The target is the DNA/RNA-binding protein Alba from a Candidatus Bathyarchaeota archaeon.

Target sequence: MGSQLDTIKVGKKEVWAYVTACITSFNSGCKELTIRARGDAISKAVDVVNSLERSFLKKIDIKDIKISSDELEDGDKKIWKSAIEIRIAIS

Starting antibody Fv, numbered sequentially along each chain: VH: QVQLVQSGAEVKKPGSSVKVSCKASGGTFRKDIISWVRQAPGQGLEWMGGIFPVIDTTNYAQKFQGRVTITADESTSTAYMELSSLRSEDTAVYYCARRSITVRGGYVEITENGFIWGQGTTVTVSS VL: QSALTQPASVSASPGQSITISCTGTSSDVGDGQSVSWYQQHPGKAPKLLIFDDDERASGVSHRFSGSKSGNTASLTISGLQAEDEADYYCASHINITSIVFGTGTKVTVL

Predicted structure:
């Protein structure tokens, strides 16, 4: 429950939706957010972080960036998707 | 269910100002993005500006820059649009509209409740 | 900045299908921008039909569908009915607060 409030999963929606979610979460008292994305959404996750400072009008501190490979099942075989986690806070 | 209720119709003289209110009910006002859109008789929809109250960020269409002021009062869940130096071509129906998102389990969702319009306010500018 | 381009009018007979185009640029329709569609009958506020490019609003007939390819969004009305005679607007959300509307399309049911 608490980790769900601290995580924004970036998918197919436009950047404004994810930026709005980040701003709303920080305003609700979250000190740090984790921005997660897989595959094609990774570039958008970076765009969200870069756009957030301008939209929120506050300095955004990038605390950590982790890259990984998520193992997923597709029928009876396994596939891999690249993933990113970007931890951010307001400075 | 979120609803937006706007102030009543107004008749104004050229050169004066009008201030239209938009009261949100049934939702969380601070987290809403409120846009103002007008429609002159026989014309299309025209975005005038918008406000995101949670960060007090306001943007205006270039056409209205300098004549429009958009504000929000969180204590009353009310947004305002004030248009100054009125001309006859400002005769229109003025709408407020709400956009919002929901976050569930870290997923961002946009539902129909995130796109709600007020009933409109008719402003007539005549001498 | 610039309005999205829609045909000024489209006409068809009851039961036919029509498609209304909404053309912009990569900065307002393309590359992840969310497009919505509104129906407006005379004297009424716009009514949401489609959001997030292709999601149908609650209570909206399955005869309405949205799609997007490149810099063009499309609204399709199948099985045209007299009540569908109205003005139709697309809209794109280009940043936190800004919206670009289409020029509007008058649909006439013959």
């Amino acid at each position: 429950m608490g980790s769900q409030l601290d995580t924004i999963k970036v998918g197919k929606k436009e950047v404004w939706a994810y930026v709005t979610a980040c701003i709303t979460s920080f305003n609700s008292g979250c000190k740090e957010l984790t921005i997660r994305a897989r595959g094609d959404a990774i570039s958008k996750a970076v765009d969200v972080v870069n756009s957030l400072e301008r939209s929120f009008l506050k300095k955004i501190d990038i605390k950590d960036i982790k890259i990984s490979s998520d193992e997923l099942e597709d029928g009876d075989k396994k596939i891999w998707k690249s993933a990113i986690e970007i931890r951010i806070a307001i400075s | 269910q979120v609803q937006l209720v706007q102030s009543g119709a107004e008749v104004k003289k050229p050169g004066s100002s009008v201030k239209v209110s938009c009261k949100a009910s049934g939702g969380t006002f601070r987290k809403d993005i409120i846009s103002w859109v007008r429609q002159a008789p026989g014309q299309g929809l025209e975005w005038m500006g918008g406000i995101f109250p949670v960060i007090d960020t306001t943007n205006y269409a270039q056409k209205f820059q300098g004549r429009v002021t958009i504000t929000a009062d969180e204590s009353t869940s009310t947004a305002y649009m004030e248009l100054s130096s009125l001309r006859s071509e400002d005769t229109a129906v003025y709408y407020c509209a709400r956009r919002s998102i929901t976050v569930r389990g870290g997923y961002v969702e946009i539902t129909e409740n995130g796109f709600i319009w007020g009933q409109g306010t008719t402003v007539t500018v005549s001498s | 900045q610039s309005a999205l381009t829609q045909p000024a009018s489209v006409s068809a007979s009851p039961g036919q299908s029509i498609t209304i185009s909404c053309t912009g640029t990569s900065s307002d329709v393309g590359d992840g921008q969310s497009v919505s569609w509104y129906q407006q009958h005379p004297g009424k506020a716009p009514k949401l039909l489609i959001f997030d490019d292709d999601e149908r609003a609650s209570g909206v007939s399955h005869r309405f569908s949205g799609s997007k390819s490149g810099n063009t969004a499309s609204l399709t009305i199948s099985g045209l009915q007299a009540e569908d005679e109205a003005d139709y607007y697309c809209a794109s959300h280009i940043n936190i607060t800004s919206i670009v509307f289409g020029t509007g399309t008058k649909v006439t049911v013959l």

All structures and outcomes here are computed predictions, unverified by measurement.

Problem 1. Evaluate the effect of heavy-chain Ile101→Val on affinity for the target.

Solution. Predicted affinity decreases sharply. In the starting design, this CDR-H3 isoleucine rests against Trp16, Ala17, Thr20 and Ala21 on a target helix. With valine, the antibody cannot be placed reliably, so there are no new contacts to compare. Valine is one carbon smaller, and reaching a surface lined with small alanines may require that extra length. Isoleucine stays.

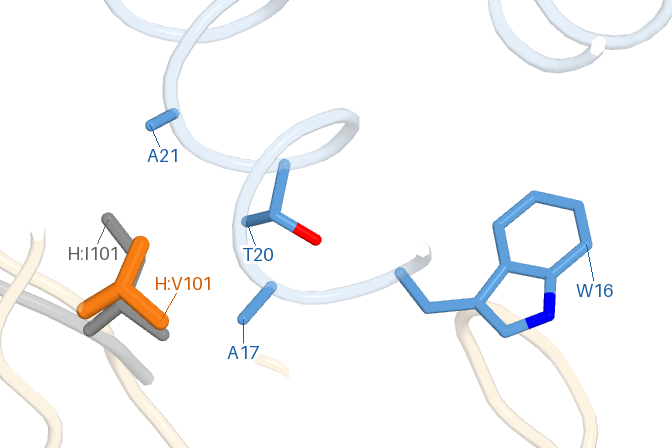
Heavy-chain Ile101→Val, with the old side chain in gray, the new one in orange, and target Trp16, Ala17, Thr20 and Ala21 in blue. Only one of the repeated predictions is pictured each time, with dashes for its possible hydrogen bonds; the text follows the consensus of the predictions, so the two can differ.

Problem 2. In which direction does light-chain Gly32→Ser push binding?

Solution. Upward, by prediction. The CDR-L1 glycine forms a backbone-to-backbone hydrogen bond with target Glu14. Serine makes that bond with target Val15 instead and adds a hydrogen bond to target Asp47.

Nearby, light-chain Ser34 gains contacts with target Lys13 and Glu14, and light-chain Ile94 gains a backbone hydrogen bond to target Trp16, although heavy-chain Arg30 loses its bond to target Asn27. The small hydroxyl side chain plausibly helps seat the loop. This becomes the best design so far.

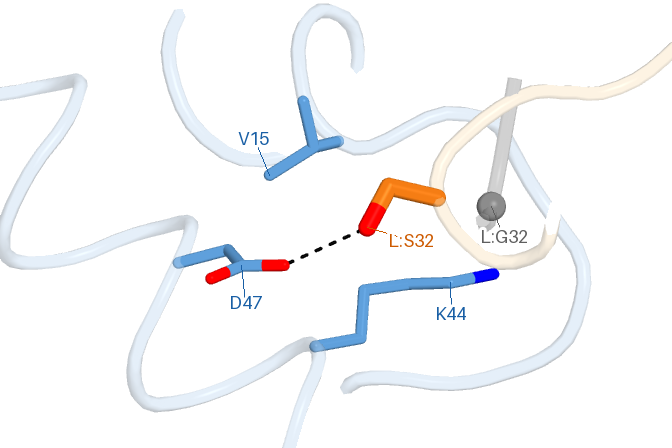
Light-chain Gly32→Ser near target Val15, Lys44 and Asp47, with the old binder overlaid on the new pose.

Problem 3. Briefly, what is the expected effect of heavy-chain Ile110→Thr with light-chain Ile96→Pro?

Solution. They are expected to diminish binding greatly. Heavy-chain position 110, in CDR-H3, trades packing against target Lys13 for a hydrogen bond to it. Light-chain position 96, in CDR-L3, shifts from target Val19 to Trp16 and Phe56. Among other changes, light-chain Ser32 loses its bond to target Asp47. Lost hydrophobic packing or proline's constrained backbone could be responsible, but this step cannot separate them. Neither mutation is kept.

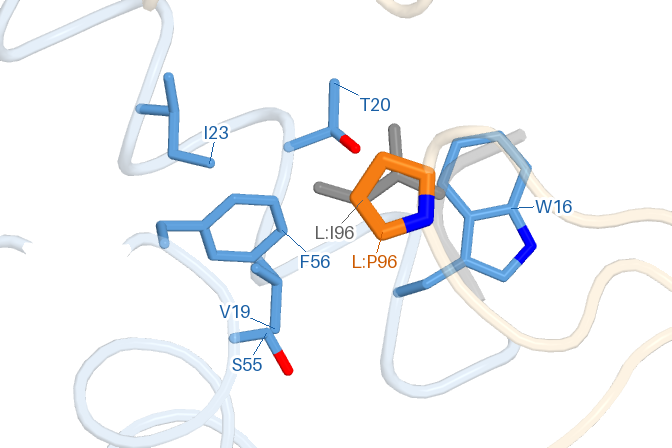
Light-chain Ile96→Pro among target residues including Trp16, Val19 and Phe56.

Problem 4. Rate light-chain Asp31→Arg with light-chain Asn95→Ser as positive, negative or null for affinity.

Solution. Positive, according to the prediction. In CDR-L1, Asp31 only grazes target Lys44, while arginine brushes target Asp40, Ser43 and Lys44. In CDR-L3, Asn95 lies against target Trp16, which serine hardly reaches. Light-chain Ser34 also loses its hydrogen bond to target Glu14.

These contacts do not explain the gain. A positive charge may suit the neighbourhood of target Asp40, but neither mutation can be credited alone. Both join Ser32 in the best design so far.

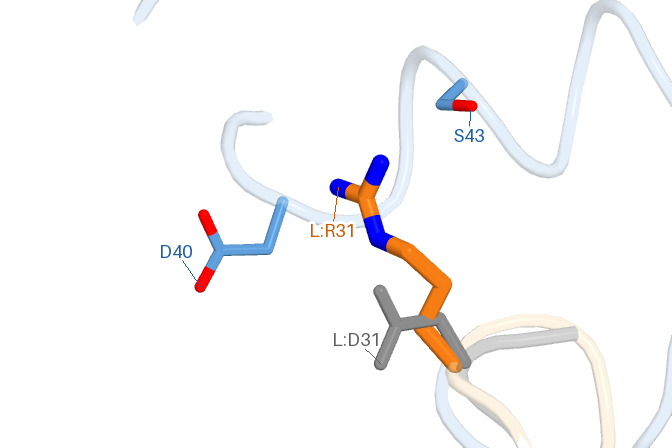
Light-chain Asp31→Arg beside target Asp40 and Ser43.

Problem 5. Evaluate the effect of light-chain Ile96→Thr on affinity.

Solution. There is no discernible effect on predicted affinity. Isoleucine sits against target Val19, whereas the smaller, more polar threonine only skims target Trp16, Val19, Thr20 and Ile23. That packing therefore seems to contribute little, and its loss alone is unlikely to explain step 3. The best design so far retains isoleucine.

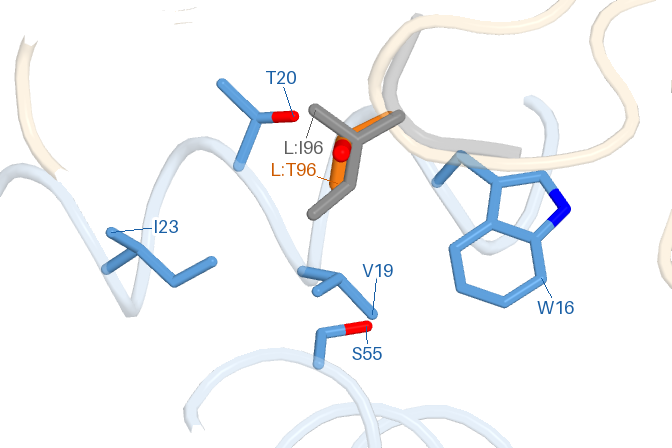
Light-chain Ile96→Thr with target Trp16, Val19, Thr20, Ile23 and Ser55.

Problem 6. In which direction do light-chain Asp54→Tyr and Glu55→Gln push binding?

Solution. Steeply downward, as modelled. Both acidic CDR-L2 residues form salt bridges with target Lys12, and neither neutral replacement holds a lasting contact with the target. Light-chain Ser34 and His93 also lose their packing against target Lys13 and Glu14, respectively. Negative charge beside Lys12 appears valuable, though each acid's share is unknown. Both acids stay.

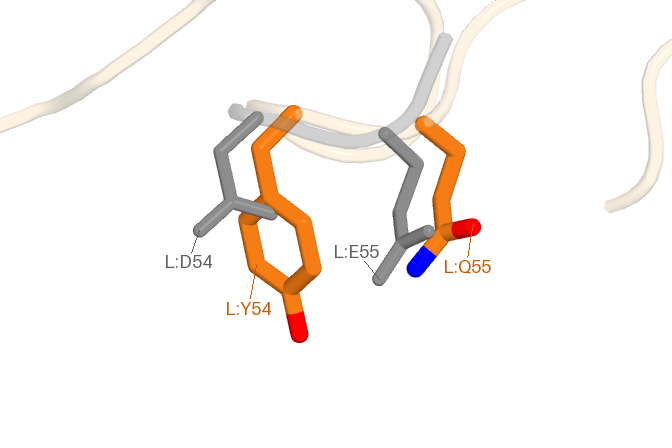
Light-chain Asp54→Tyr and Glu55→Gln, with the old binder overlaid on the new pose and no target residue near enough to draw.

Problem 7. What is the expected effect of light-chain Ser32→Trp with light-chain Gln33→Leu?

Solution. The pair is expected to diminish binding greatly. Tryptophan keeps the backbone bond to target Val15 and presses against target Val15, Lys44 and Asp47, but serine's hydrogen bond to Asp47 disappears. Gln33 lightly touches target Glu14, Val15 and Trp16, while leucine grazes only Glu14 and Trp16. Hydrophobic bulk may be a poor substitute for polar groups on this charged patch, although either mutation could cause the drop. Both are discarded.

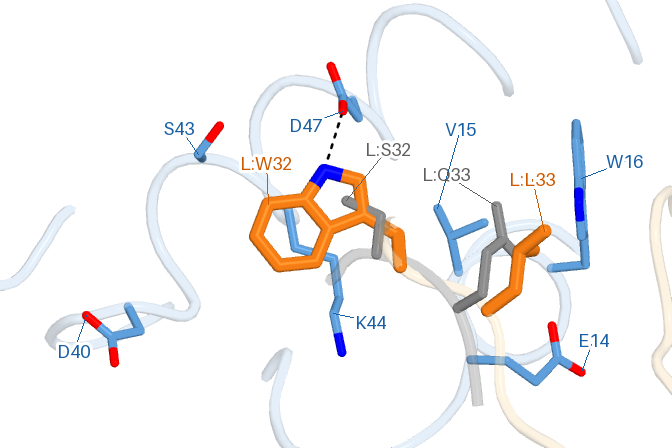
Light-chain Ser32→Trp and Gln33→Leu among target residues including Glu14, Val15, Trp16, Lys44 and Asp47.

Problem 8. Rate heavy-chain Arg99→His with heavy-chain Ile101→Leu as positive, negative or null for affinity.

Solution. Strongly negative, by prediction. In CDR-H3, Arg99 forms a salt bridge with target Glu14, and Ile101 fits against target Ala17, Thr20 and Ala21. The variant yields no dependable bound arrangement. Histidine is shorter than arginine and mostly neutral, and leucine branches differently from isoleucine, so either could spoil the fit. Neither is carried forward.

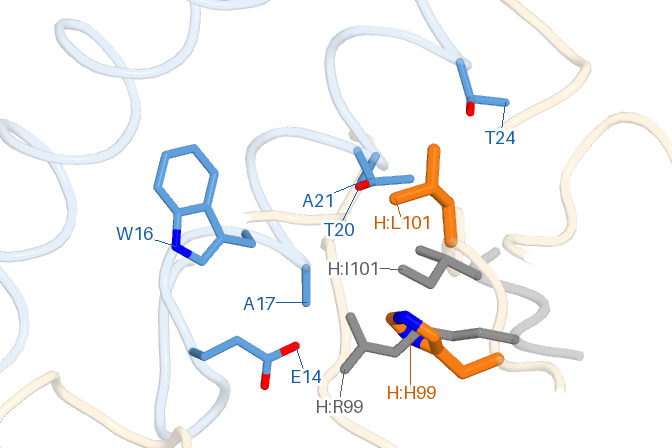
Heavy-chain Arg99→His and Ile101→Leu overlaid on the earlier design's pose, near target Glu14, Ala17, Thr20 and Ala21.

Problem 9. Evaluate the effect of heavy-chain Lys31→His with heavy-chain Arg99→Asn on affinity.

Solution. Computed affinity decreases sharply. Lys31, in CDR-H1, lies along target Thr24 and hydrogen-bonds to target Ser28, while Arg99 pairs with target Glu14. The variant's placement is too uncertain to assign contacts. The shorter replacements may fail to reach these partners, but neither is tested alone. Lysine and arginine remain.

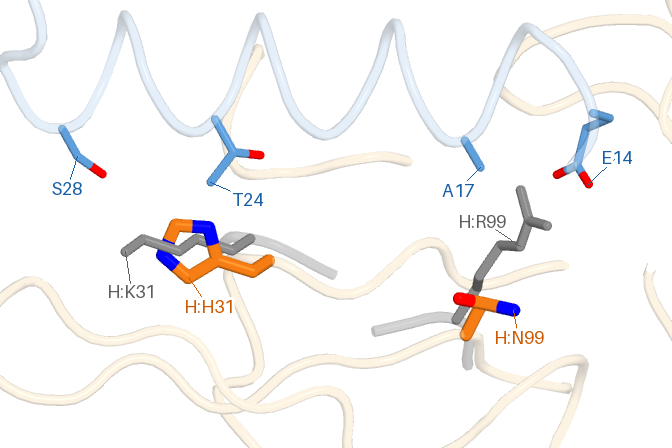
Heavy-chain Lys31→His and Arg99→Asn overlaid on the earlier design's pose, with target Glu14, Ala17, Thr24 and Ser28.

Problem 10. In which direction does light-chain Gln33→Gly push binding?

Solution. Far downward, in the prediction. Glutamine makes only glancing contact with target Glu14, Val15 and Trp16, and glycine makes none that persists. The neighbours reveal more: light-chain Ser32 loses its backbone bond to target Val15, and light-chain Ser34 no longer packs against target Lys13 or Glu14. Glycine's flexibility may unsettle CDR-L1, suggesting that a residue can matter by supporting those around it. Glutamine stays.

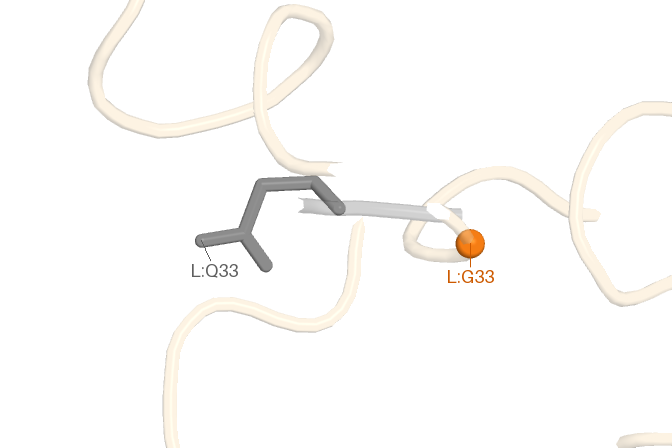
Light-chain Gln33→Gly, with the old binder overlaid on the new pose and no target residue near enough to draw.

Problem 11. In short, what is the expected effect of heavy-chain Ile101→Pro?

Solution. It is expected to diminish binding greatly. Isoleucine covers target Ala17, Thr20 and Ala21, whereas proline gives no trustworthy complex. Its ring offers less reach and restricts the backbone. Together with step 1, this suggests that the site depends on isoleucine's size and shape. The mutation is dropped.

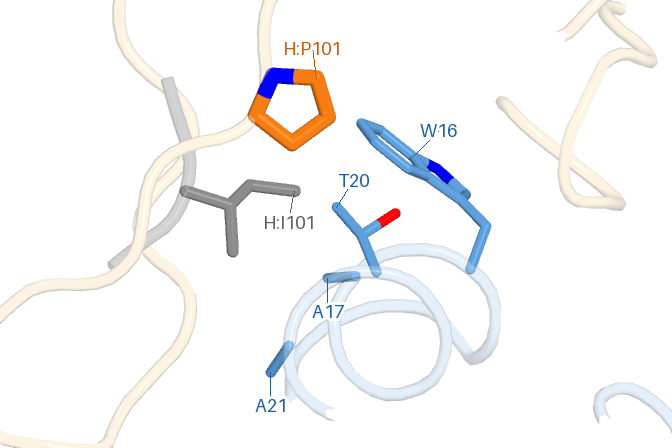
Heavy-chain Ile101→Pro with target Trp16, Ala17, Thr20 and Ala21.

Problem 12. Rate heavy-chain Gly105→Val with heavy-chain Tyr107→Leu as positive, negative or null for affinity.

Solution. Strongly negative, as computed. In CDR-H3, Gly105 skims target Gln4 and Lys9, and Tyr107 leans on Lys9, which lies in a strand. No reliable placement emerges for the variant. Valine may crowd the loop, or leucine may lack the flat face that tyrosine offers to lysine's long side chain. Neither is retained.

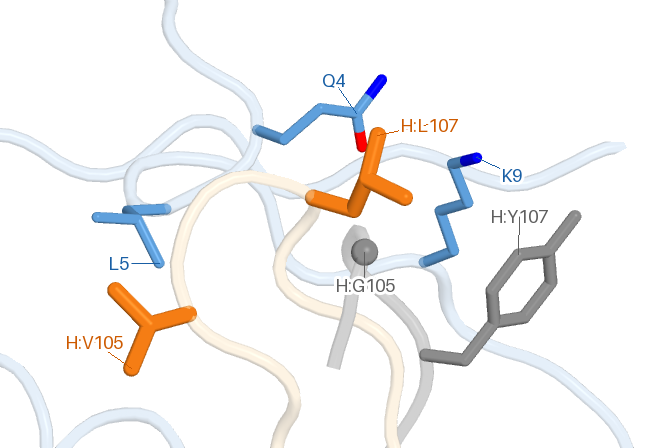
Heavy-chain Gly105→Val and Tyr107→Leu overlaid on the earlier design's pose, with target Gln4, Leu5 and Lys9.

Problem 13. Evaluate the effect of heavy-chain Gly106→Asn on affinity.

Solution. Predicted affinity decreases sharply. Glycine's backbone hydrogen-bonds to the backbone of target Lys9. Asparagine loses that bond and merely brushes target Gln4, Leu5 and Thr7. Heavy-chain Lys31 also loses its bond to target Ser28, and heavy-chain Ile101 its packing against target Ala21. Having no side chain probably lets the loop lie close to the target strand. Glycine stays.

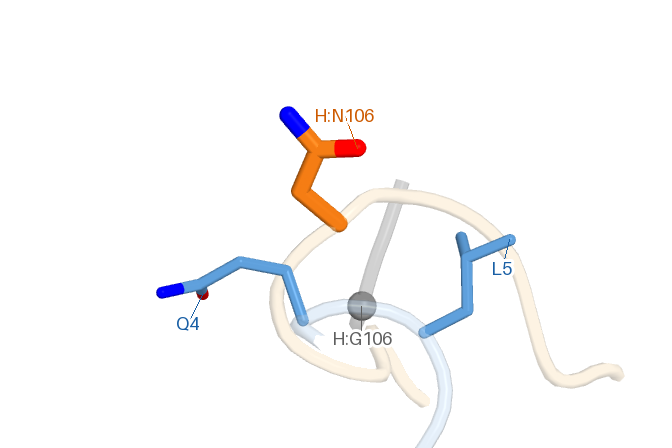
Heavy-chain Gly106→Asn near target Gln4 and Leu5, with the old binder overlaid on the new pose.

Problem 14. In which direction do heavy-chain Arg99→Tyr and light-chain Arg31→Glu push binding?

Solution. Downward, as modelled. Tyrosine gives up arginine's salt bridge to target Glu14 and finds no stable partner. Light-chain position 31 exchanges faint contacts with target Asp40, Ser43 and Lys44 for a salt bridge with target Lys12. Other contacts rearrange, and light-chain Ser32 loses its backbone bond to target Val15.

The new bridge apparently does not offset the losses. Every replacement of heavy-chain Arg99 fares worse, though always alongside another mutation. The best design so far is unchanged.

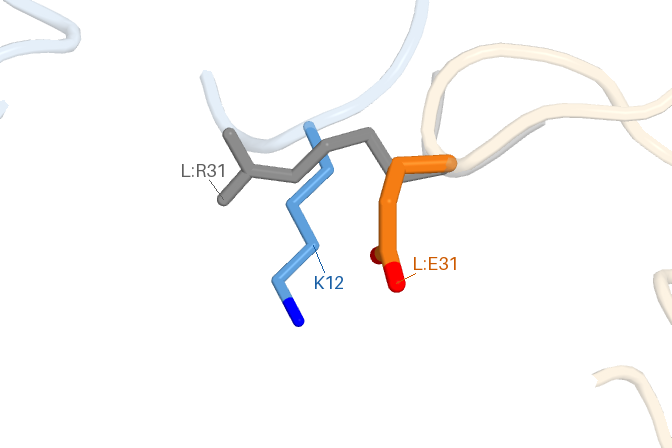
Light-chain Arg31→Glu near target Lys12, with the old binder overlaid on the new pose.

Problem 15. What is the expected effect of heavy-chain Ile33→Val with light-chain Asp54→Glu?

Solution. They are expected to diminish binding greatly. The CDR-H1 isoleucine rests on target Thr20, and the CDR-L2 aspartate pairs with target Lys12. Neither replacement maintains a target contact, and light-chain Ser32 again loses its bond to target Val15. Both mutations preserve chemical character, so side-chain length may matter at one or both sites. Neither is kept.

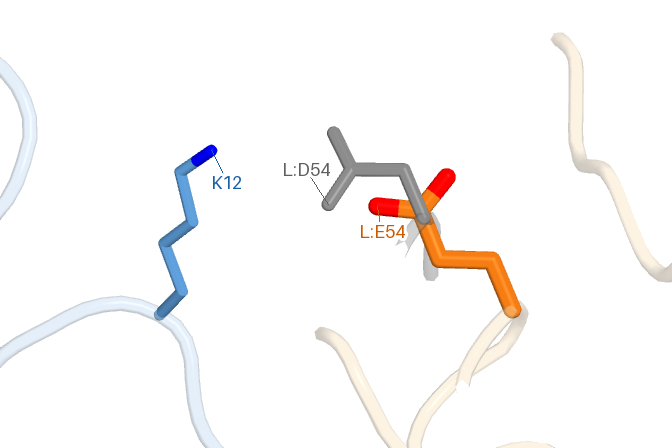
Light-chain Asp54→Glu with target Lys12.

The overall best design comes from step 4 and carries light-chain Asp31→Arg, Gly32→Ser and Asn95→Ser. It is predicted to bind far better than the start, with a confidently modelled interface.

Final sequence: VH: QVQLVQSGAEVKKPGSSVKVSCKASGGTFRKDIISWVRQAPGQGLEWMGGIFPVIDTTNYAQKFQGRVTITADESTSTAYMELSSLRSEDTAVYYCARRSITVRGGYVEITENGFIWGQGTTVTVSS VL: QSALTQPASVSASPGQSITISCTGTSSDVGRSQSVSWYQQHPGKAPKLLIFDDDERASGVSHRFSGSKSGNTASLTISGLQAEDEADYYCASHISITSIVFGTGTKVTVL

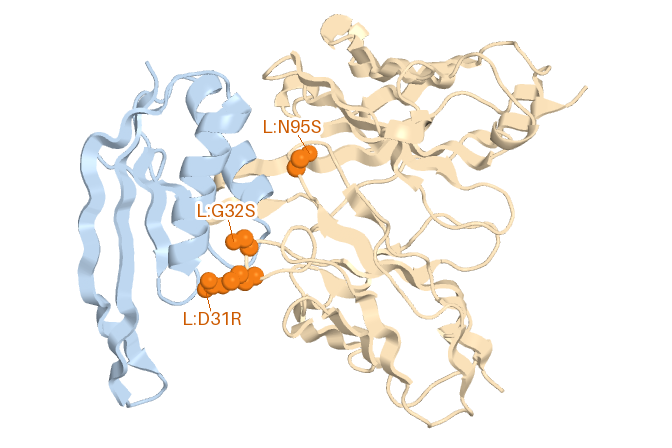
The whole final complex, with the target in pale blue, the binder in pale orange, and side chains that differ from the start as orange spheres.

The predictions favor a heavy chain that fits closely against the target's helix and strand. The clearest requirements are heavy-chain Ile101 against target Ala17, Thr20 and Ala21, and heavy-chain Gly106 against the backbone of target Lys9. Paired mutations give less direct support for keeping the long, positive heavy-chain Arg99 and Lys31, hydrophobic Ile33, small Gly105 and aromatic Tyr107.

On the light chain, they favor a small, polar Ser32 that bonds to target Val15 and Asp47, with Gln33 beside it, and acidic Asp54 and Glu55 facing target Lys12. Light-chain Arg31 and Ser95 are favored as a pair, while light-chain position 96 tolerates threonine. The predictions argue against shortening heavy-chain Ile101, adding bulk at the CDR-H3 glycines 105 and 106, putting glycine at light-chain position 33, or removing the charged partners of target Lys12 and Glu14.